# Mutating a nanobody against a streptococcal phage repressor

The target was a phage transcriptional repressor from Streptococcus.

Target sequence: MYQVEVVSETAAASGFNYGFGYDDTDRETIEVDERPPRHDIATKVSGDSMQPDYQDGDILYLVDKGLTTYNGDLAVIAYGDRSYFKKIYTENGRLRLVSLNDKYEDIILDFPPAEDTHIKIYAVVGVYRGE

Starting nanobody, numbered sequentially along the chain: QVQLVESGGGVVQAGGSLRLSCAASGSFGYIIGMAWYRQAPGNVRRLVAAINTYTGKTNYEDSVRGRFTISRDNAENTVSLQMNSLKPEDTAIYYCNVGYWDLTEGGSARSWGQGTQVTVSS

The two are predicted to dock like this:
């Protein structure tokens, strides 16, 4: 068994430098039965935006690659006061965020954002679903 | 999508107490967590206390631990901050913050209240 520290999606992608104010209250250590890939942070999937492929409670292993993105990457992204788990596409002057769950429409964001808008992007490098 | 209204601020003598309240309303899937931040003049907004809505776990800035208590009411849409043994250093605008699931975008969002002034005189 391996131990993984998991933070909330909001805390991982916080729009504020000190994290969302839930750092201690939103952290937990879980045990996984597979060696985790190298990661900077791990988070639990919240909600249904990436169903059916990703379910609420799945563990995402994330790496910080700055603002470097590749079209079709799975990402956890903070943008202003919002955070998302979506597929990400870079278009001329924009990011397009696409949910696998088709009940949600695409989100279009300015990229780069306005000077005072926080942005943070983590690439997903692995997924763990326990039993 | 979520509107927040703070109340309970005011002027109090050092050593006194105040209770702040924040009511959330609007459209959301569920509340993830609630927090109080404060901002003194010329400083950045900083976390004071937070509570996770499912676990009830709390977190406090070291300077307020043991003096302030964050709690959530039975309705789960109201958070309070009981502030005891107030010091002049606690003078600030206090802001409520709520994290929630946004049903329109399918993502997490945060909303801020407009702030309530707390002034502690010596």
């Amino acid at each position: 068994m391996y131990q993984v520290e998991v933070v909330s999606e909001t805390a991982a992608a916080s729009g504020f430098n000190y994290g969302f104010g839930y750092d201690d209250t939103d952290r937990e250590t879980i045990e996984v039965d597979e060696r985790p890939p190298r990661h900077d942070i791990a988070t639990k999937v919240s909600g249904d935006s990436m169903q059916p492929d990703y379910q609420d409670g799945d563990i995402l292993y994330l790496v910080d690659k700055g603002l470097t993105t590749y079209n079709g990457d799975l990402a956890v992204i903070a943008y202003g006061d919002r955070s998302y788990f979506k597929k990400i596409y870079t278009e001329n002057g924009r990011l397009r965020l696409v949910s696998l769950n088709d009940k949600y429409e695409d989100i279009i964001l300015d990229f780069p954002p306005a000077e005072d808008t926080h942005i943070k992007i983590y690439a997903v490098v692995g997924v763990y679903r326990g039993e | 999508q979520v509107q927040l209204v703070e109340s309970g601020g005011g002027v109090v003598q050092a050593g006194g107490s105040l209770r702040l309240s924040c009511a959330a309303s609007g459209s959301f899937g569920y509340i993830i967590g609630m927090a109080w931040y404060r901002q003194a003049p010329g400083n950045v907004r900083r976390l004071v206390a937070a509570i996770n809505t499912y676990t009830g776990k709390t977190n406090y800035e070291d300077s307020v631990r043991g003096r302030f208590t964050i709690s959530r009411d039975n309705a789960e849409n109201t958070v309070s901050l009981q502030m005891n043994s107030l010091k002049p250093e606690d003078t600030a605008i206090y802001y409520c913050n709520v994290g929630y699931w946004d049903l329109t975008e399918g993502g997490s969002a945060r909303s801020w209240g407009q702030g309530t002034q707390v002034t502690v005189s010596s």

All structures and binding effects described here were computed, not measured.

## M to F at position 34, V to I at position 98

The first design changed M34 in CDR1 and V98 in CDR3, neither of which had a steady contact with the target. As a result of these mutations, predicted affinity was neither gained nor lost, and the starting nanobody remained the parent, the best design so far. The new side chains also stayed out of the interface, although framework Y37 gained a hydrogen bond to the target's G19 backbone.

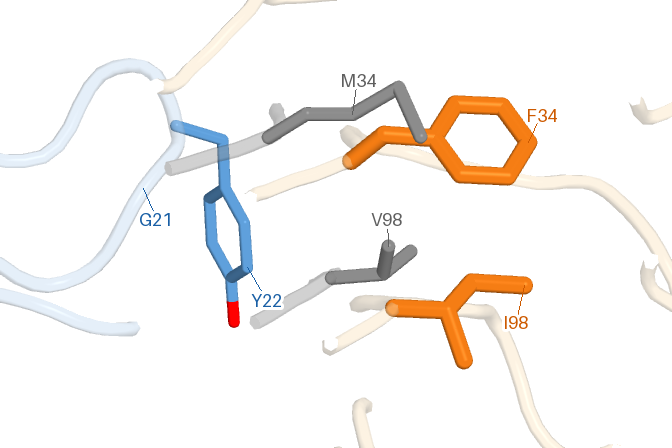
M to F at position 34 and V to I at position 98 near target G21 and Y22, with old side chains gray, new ones orange and target residues blue. In every panel, a dashed line is a polar contact in that particular model; the discussion ignores those that don't recur across predictions.

## N to Q at position 97, G to H at position 106

In CDR3, N97 had no steady target contact, while the backbone of G106 hydrogen-bonded to target K86. Predicted binding for this variant showed a large loss relative to the parent, which was kept. No reliable binding arrangement emerged. Glycine fits tight spaces and adopts unusual backbone angles, so histidine may have disturbed the loop, though Q97 could also have contributed.

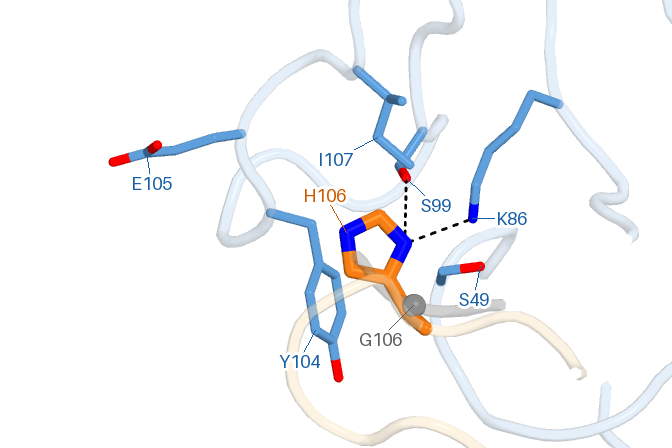
G to H at position 106, with target K86, Y104 and I107.

## A to V at position 50, G to R at position 107

A50 in CDR2 rested against target Y22, and G107 in CDR3 grazed target S83 and Y84. The variant was predicted to bind far less strongly than the parent and was dropped. It could not be placed confidently on the target. Both mutations added bulk close to the target surface, so either might have caused crowding.

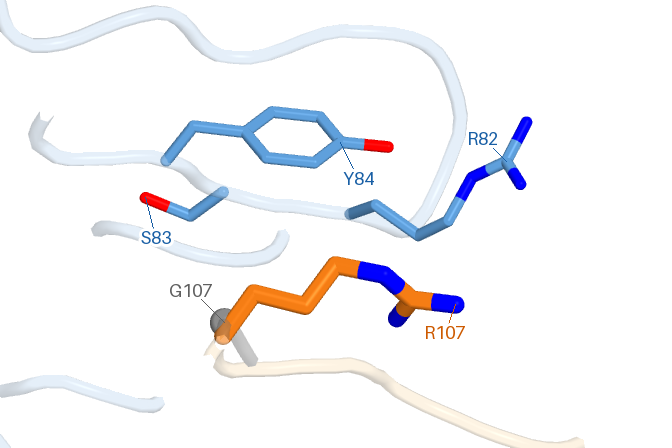
G to R at position 107, with target R82, S83 and Y84.

## K to Y at position 57, R to K at position 110

K57 in CDR2 lay against target T25. R110 in CDR3 touched target F16 and formed a backbone-to-backbone hydrogen bond with D81. These mutations left predicted affinity about the same, so the parent stood. Y57 still met T25, while K110 gave up F16, leaned on D81 and kept the backbone bond, an interaction that needs no particular side chain.

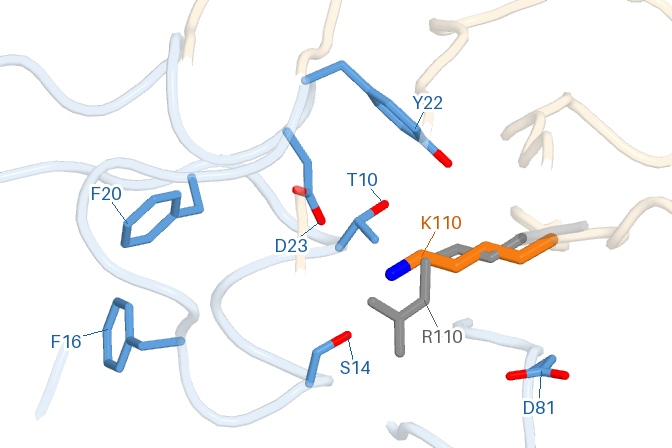
R to K at position 110, with target F16, F20 and D81.

## G to H at position 33, N to D at position 59

G33 in CDR1 brushed target Y22, and N59 in CDR2 brushed target G21, D24 and T25. The computed result was parity with the parent, which was retained. The nanobody shifted, losing its contacts from Y30 to target S46 and from R110 to target F16 while gaining others. H33 hydrogen-bonded to target D23 and T25. D59 bonded to the target's D24 backbone but brought negative charge near D23 and D24, so gains and penalties may have cancelled.

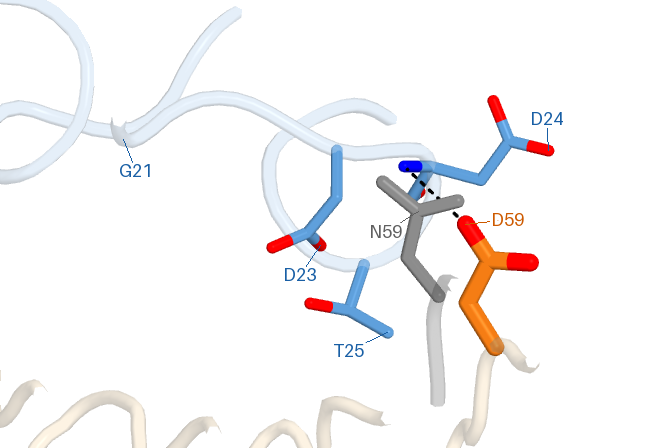
N to D at position 59, with target D23, D24 and T25.

## Y to D at position 30, G to I at position 106

Y30 in CDR1 hydrogen-bonded to target S46, and G106 made its backbone bond to target K86. This variant was expected to bind much more weakly than the parent and was set aside. No dependable complex was modelled. Branched isoleucine may have strained the loop, but the loss of the tyrosine could not be excluded as a cause.

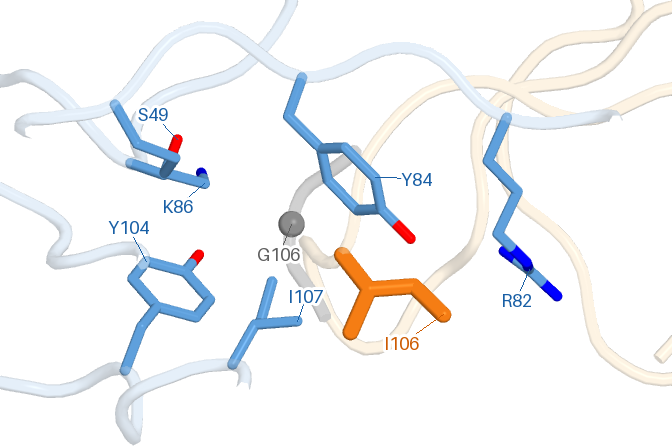
G to I at position 106, with target Y84, K86 and Y104.

## I to K at position 32, R to Q at position 110

I32 in CDR1 had no steady target contact, whereas R110 touched target F16 and paired its backbone with D81. As a result of the two mutations, predicted affinity was gained, and this design became the parent. K32 hydrogen-bonded to target S46, which isoleucine's side chain cannot do. Q110 lost F16 but kept the backbone pairing, and the nanobody's W101 gained a hydrogen bond to target Y104. The added bonds plausibly helped, although neither mutation was tested alone.

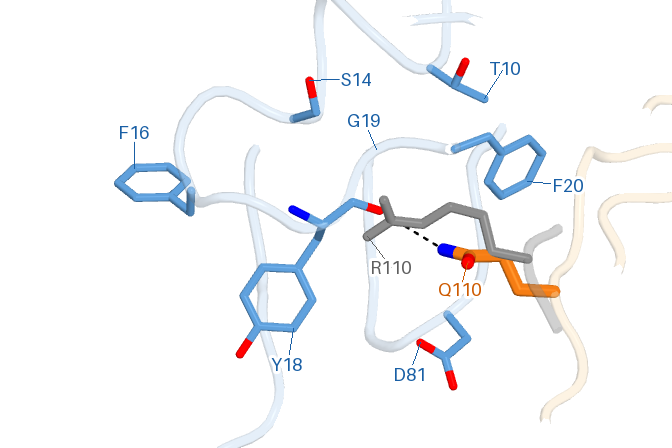
R to Q at position 110, with target F16, Y18, F20 and D81.

## K to R at position 57, S to N at position 108

In the new parent, K57 had no steady target contact, and S108 in CDR3 paired its backbone with target S83. Modelled binding was on a par with the parent, so neither mutation was adopted. R57 formed a salt bridge with target D26. N108 kept the backbone pairing, added hydrogen bonds to target E9 and S83, and nestled against T10 and F20. The contacts did not explain why these additions brought no gain.

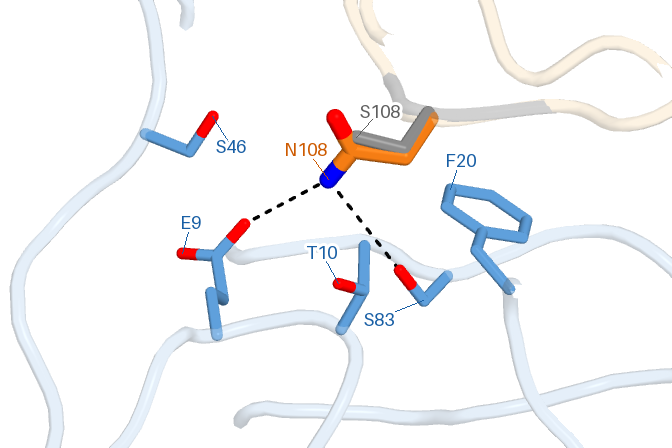
S to N at position 108, with target E9, T10, F20 and S83.

## A to Q at position 50, A to Y at position 109

A50 sat against target G21 and Y22, and A109 in CDR3 against target R82. The variant was predicted to bind far less strongly than the parent and went no further. Its position on the target was unresolved. Both alanines were already in contact, and one or both sites probably lacked room for more.

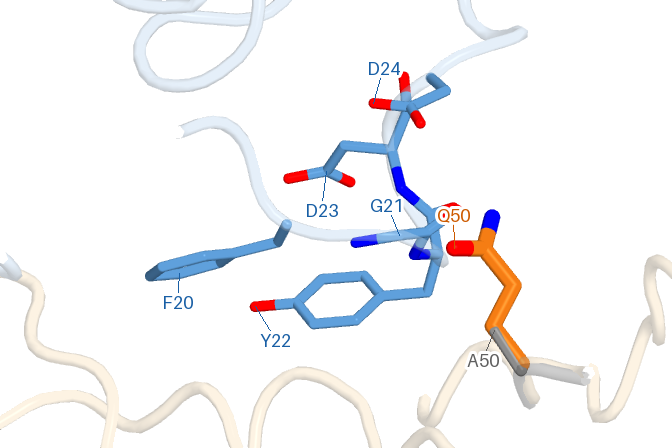
A to Q at position 50, laid onto the parent's pose, with target G21 and Y22.

## G to D at position 33, G to T at position 106

G33 lightly touched target Y22, and G106 bonded through its backbone to target K86. With these mutations, much predicted affinity was lost, and the parent stayed. No credible arrangement was found. Threonine may have distorted CDR3, and aspartate may have been repelled by the target's acidic stretch around D23.

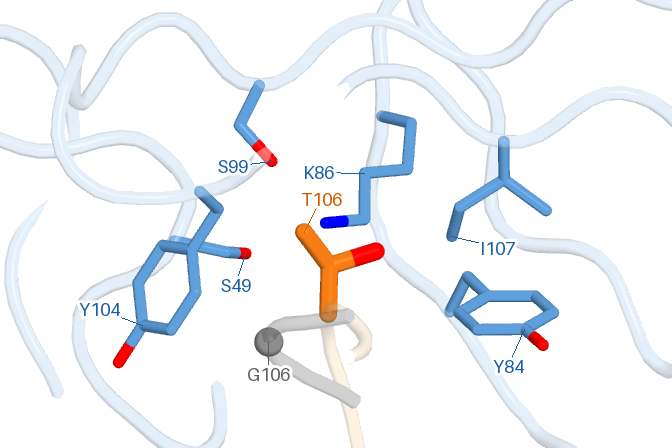
G to T at position 106, laid onto the parent's pose, with target Y84, K86 and Y104.

## K to F at position 32, G to M at position 33

K32 hydrogen-bonded to target S46, and its neighbor G33 skimmed target Y22. The predicted result was a large loss relative to the parent, and both mutations were discarded. The nanobody moved, with F32 and M33 settling against target T10. The bonds from position 32 to target S46 and from W101 to target Y104 disappeared. Hydrophobic contact with T10 and a new backbone bond from G106 to target S49 were apparently poor compensation.

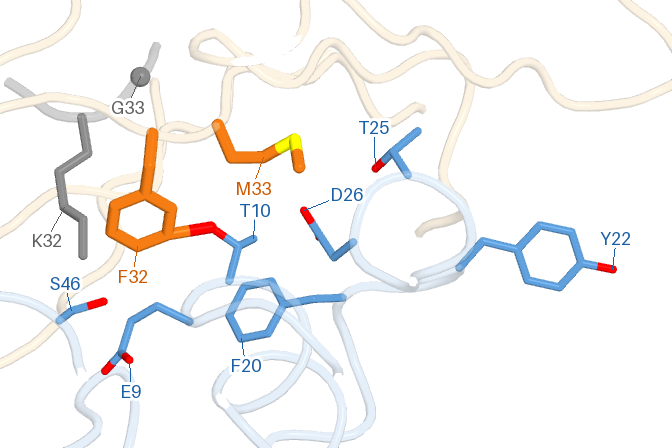
K to F at position 32 and G to M at position 33, with target T10, Y22 and S46.

## I to V at position 51, W to N at position 101

I51 in CDR2 only grazed target Y22. W101 in CDR3 covered target S46, G47, S49 and Y104, and hydrogen-bonded to Y104. The variant was computed to bind less strongly than the parent, which was kept. V51 behaved like isoleucine, but N101 made no steady contact, and the G106 backbone bond switched from target K86 to S49. Losing the broad indole ring was the likelier cause.

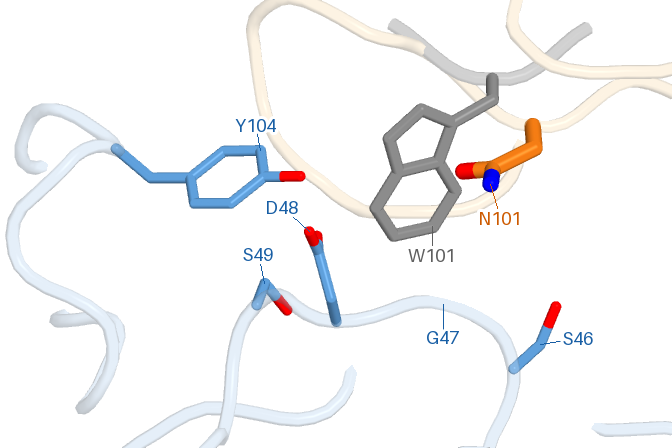
W to N at position 101, with target S46, G47, S49 and Y104.

## L to D at position 103, S to N at position 108

L103 in CDR3 made only glancing contact with target Y104, and S108 paired its backbone with target S83. These mutations raised predicted affinity, and the design became the parent. D103 remained peripheral. N108 kept the backbone pairing, fitted against target T10 and F20, and hydrogen-bonded to S46. Asparagine's longer reach may have helped, but it had brought no gain alongside R57. Replacing a largely unengaged leucine with a charged residue may therefore have mattered too.

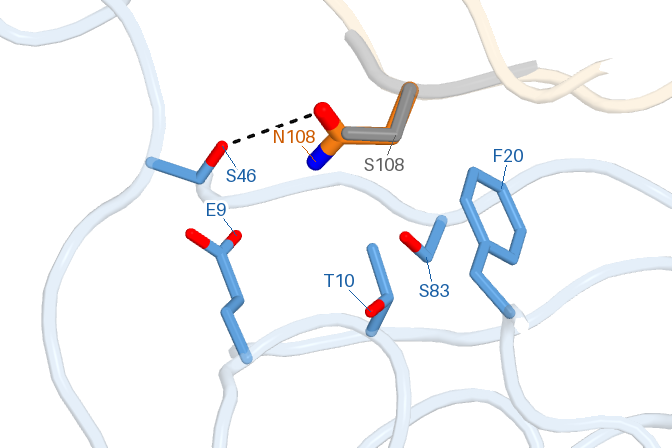
S to N at position 108, with target T10, F20, S46 and S83.

## N to D at position 52, G to K at position 106

N52 in CDR2 lay against target Y22, and G106 held its backbone bond to target K86. Predicted binding fell far below that of the parent, so the variant was dropped. It had no trustworthy placement. Lysine may have crowded the loop or repelled K86, while D52 would have added negative charge near the target's acidic stretch.

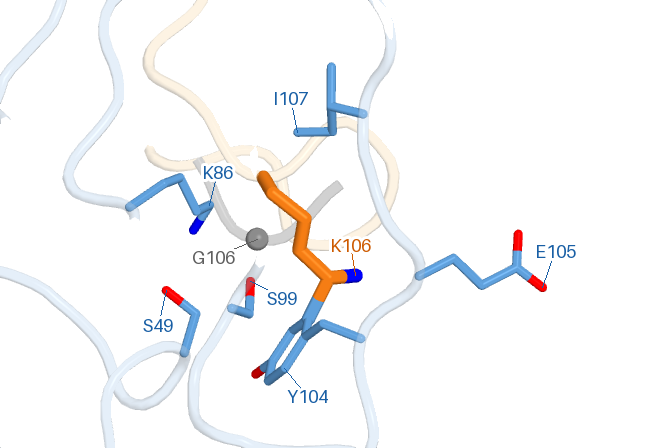
G to K at position 106, with target K86, Y104 and I107.

## W to F at position 101, E to D at position 105

W101 spanned target S46, G47, S49 and Y104. The nanobody's E105, also in CDR3, formed a salt bridge with target R82, hydrogen-bonded to Y84, lay against both and I107, and bonded through its backbone to K86. The variant was expected to bind less strongly than the parent and was not kept. F101 reached only S46 and G47, and D105 kept the salt bridge but lost Y84. The nanobody shifted, gaining bonds through Y30 but losing contacts with target G21 and Y22. Size seemed to matter even when chemistry was conserved.

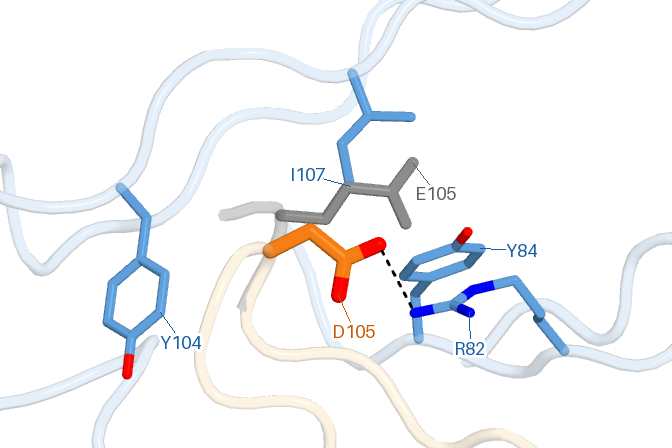
E to D at position 105, with target R82, Y84 and I107.

## A to N at position 50, G to F at position 106

A50 abutted target G21 and Y22, and the G106 backbone engaged target K86. As a result of these mutations, predicted affinity dropped sharply, and the parent stood. No convincing complex was obtained. Both positions had been enlarged before in similarly weak designs, so crowding at either was plausible.

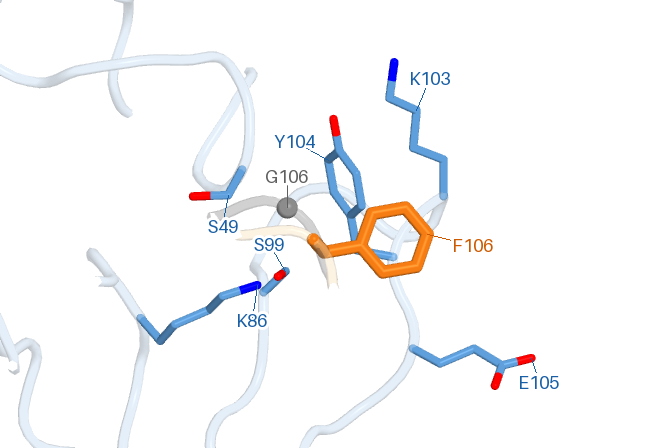
G to F at position 106, laid onto the parent's pose, with target S49, K86 and Y104.

## G to Y at position 33, G to A at position 106

G33 lay at the edge of target Y22, and G106 was hydrogen-bonded to target K86. The computed result was a large loss relative to the parent, which was retained. The binding arrangement was uncertain. Even a methyl group may have been too much at position 106, though the bulky Y33 could equally have been responsible.

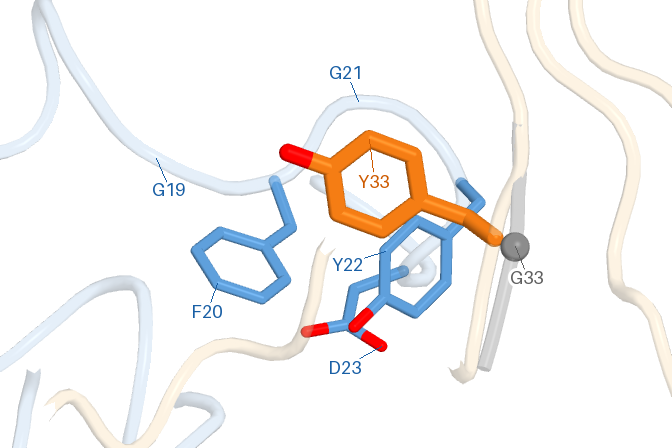
G to Y at position 33, laid onto the parent's pose, with target G21, Y22 and D23.

## Y to N at position 30, M to P at position 34

In this parent, Y30 just reached target G47, and M34 just reached target Y22. The variant was predicted to bind less strongly than the parent and was rejected. Neither new residue made a steady contact, and the nanobody shifted. N52 gained contacts with target T25, D26 and R27, but Y37 and A50 lost target G21, and N108 lost T10. Proline may have reshaped the base of CDR1.

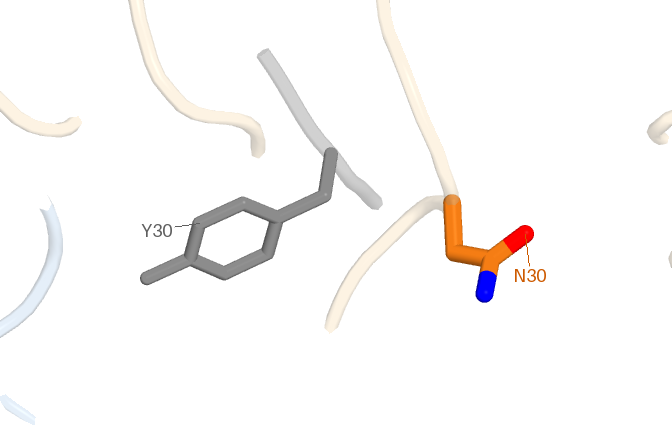
Y to N at position 30, with the parent laid onto the new pose.

## The final design

The best design carried I to K at position 32, L to D at position 103, S to N at position 108 and R to Q at position 110. It was predicted to bind far more strongly than the starting nanobody, with moderate confidence in the modelled interface.

Final sequence: QVQLVESGGGVVQAGGSLRLSCAASGSFGYIKGMAWYRQAPGNVRRLVAAINTYTGKTNYEDSVRGRFTISRDNAENTVSLQMNSLKPEDTAIYYCNVGYWDDTEGGNAQSWGQGTQVTVSS

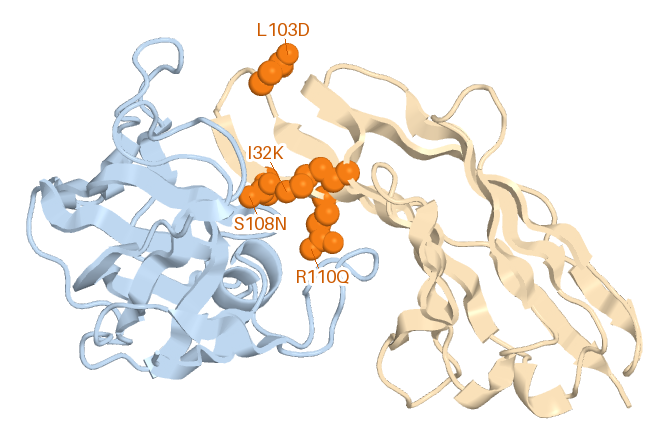
The final complex, with the target pale blue, the nanobody pale orange and the mutated side chains as orange spheres.

## What the predictions favor

CDR3 carried most of the interface. The predictions favored tryptophan at position 101 to cover the target's S46 to S49 loop and Y104. They favored acidic residues at 102 and 105 facing target R82, with glutamate at 105 long enough to reach Y84 as well. The backbones at 108 and 110 paired with target S83 and D81, while asparagine and glutamine there added contact with F20. Outside CDR3, lysine at 32 supplied a hydrogen bond to target S46, and Y37, L47, A50 and N52 held the target's G19 to Y22 segment.

The predictions argued against shrinking the nanobody's W101 or E105, enlarging A50 and, above all, replacing G106. Every design that changed position 50 or 106 was far weaker in the models, although each also carried another mutation. Position 33 accepted histidine in a shifted complex, but glycine remained the safer choice. Extra contacts alone did not ensure a predicted gain, and the improved designs added polar contacts while leaving the small residues at close approaches intact.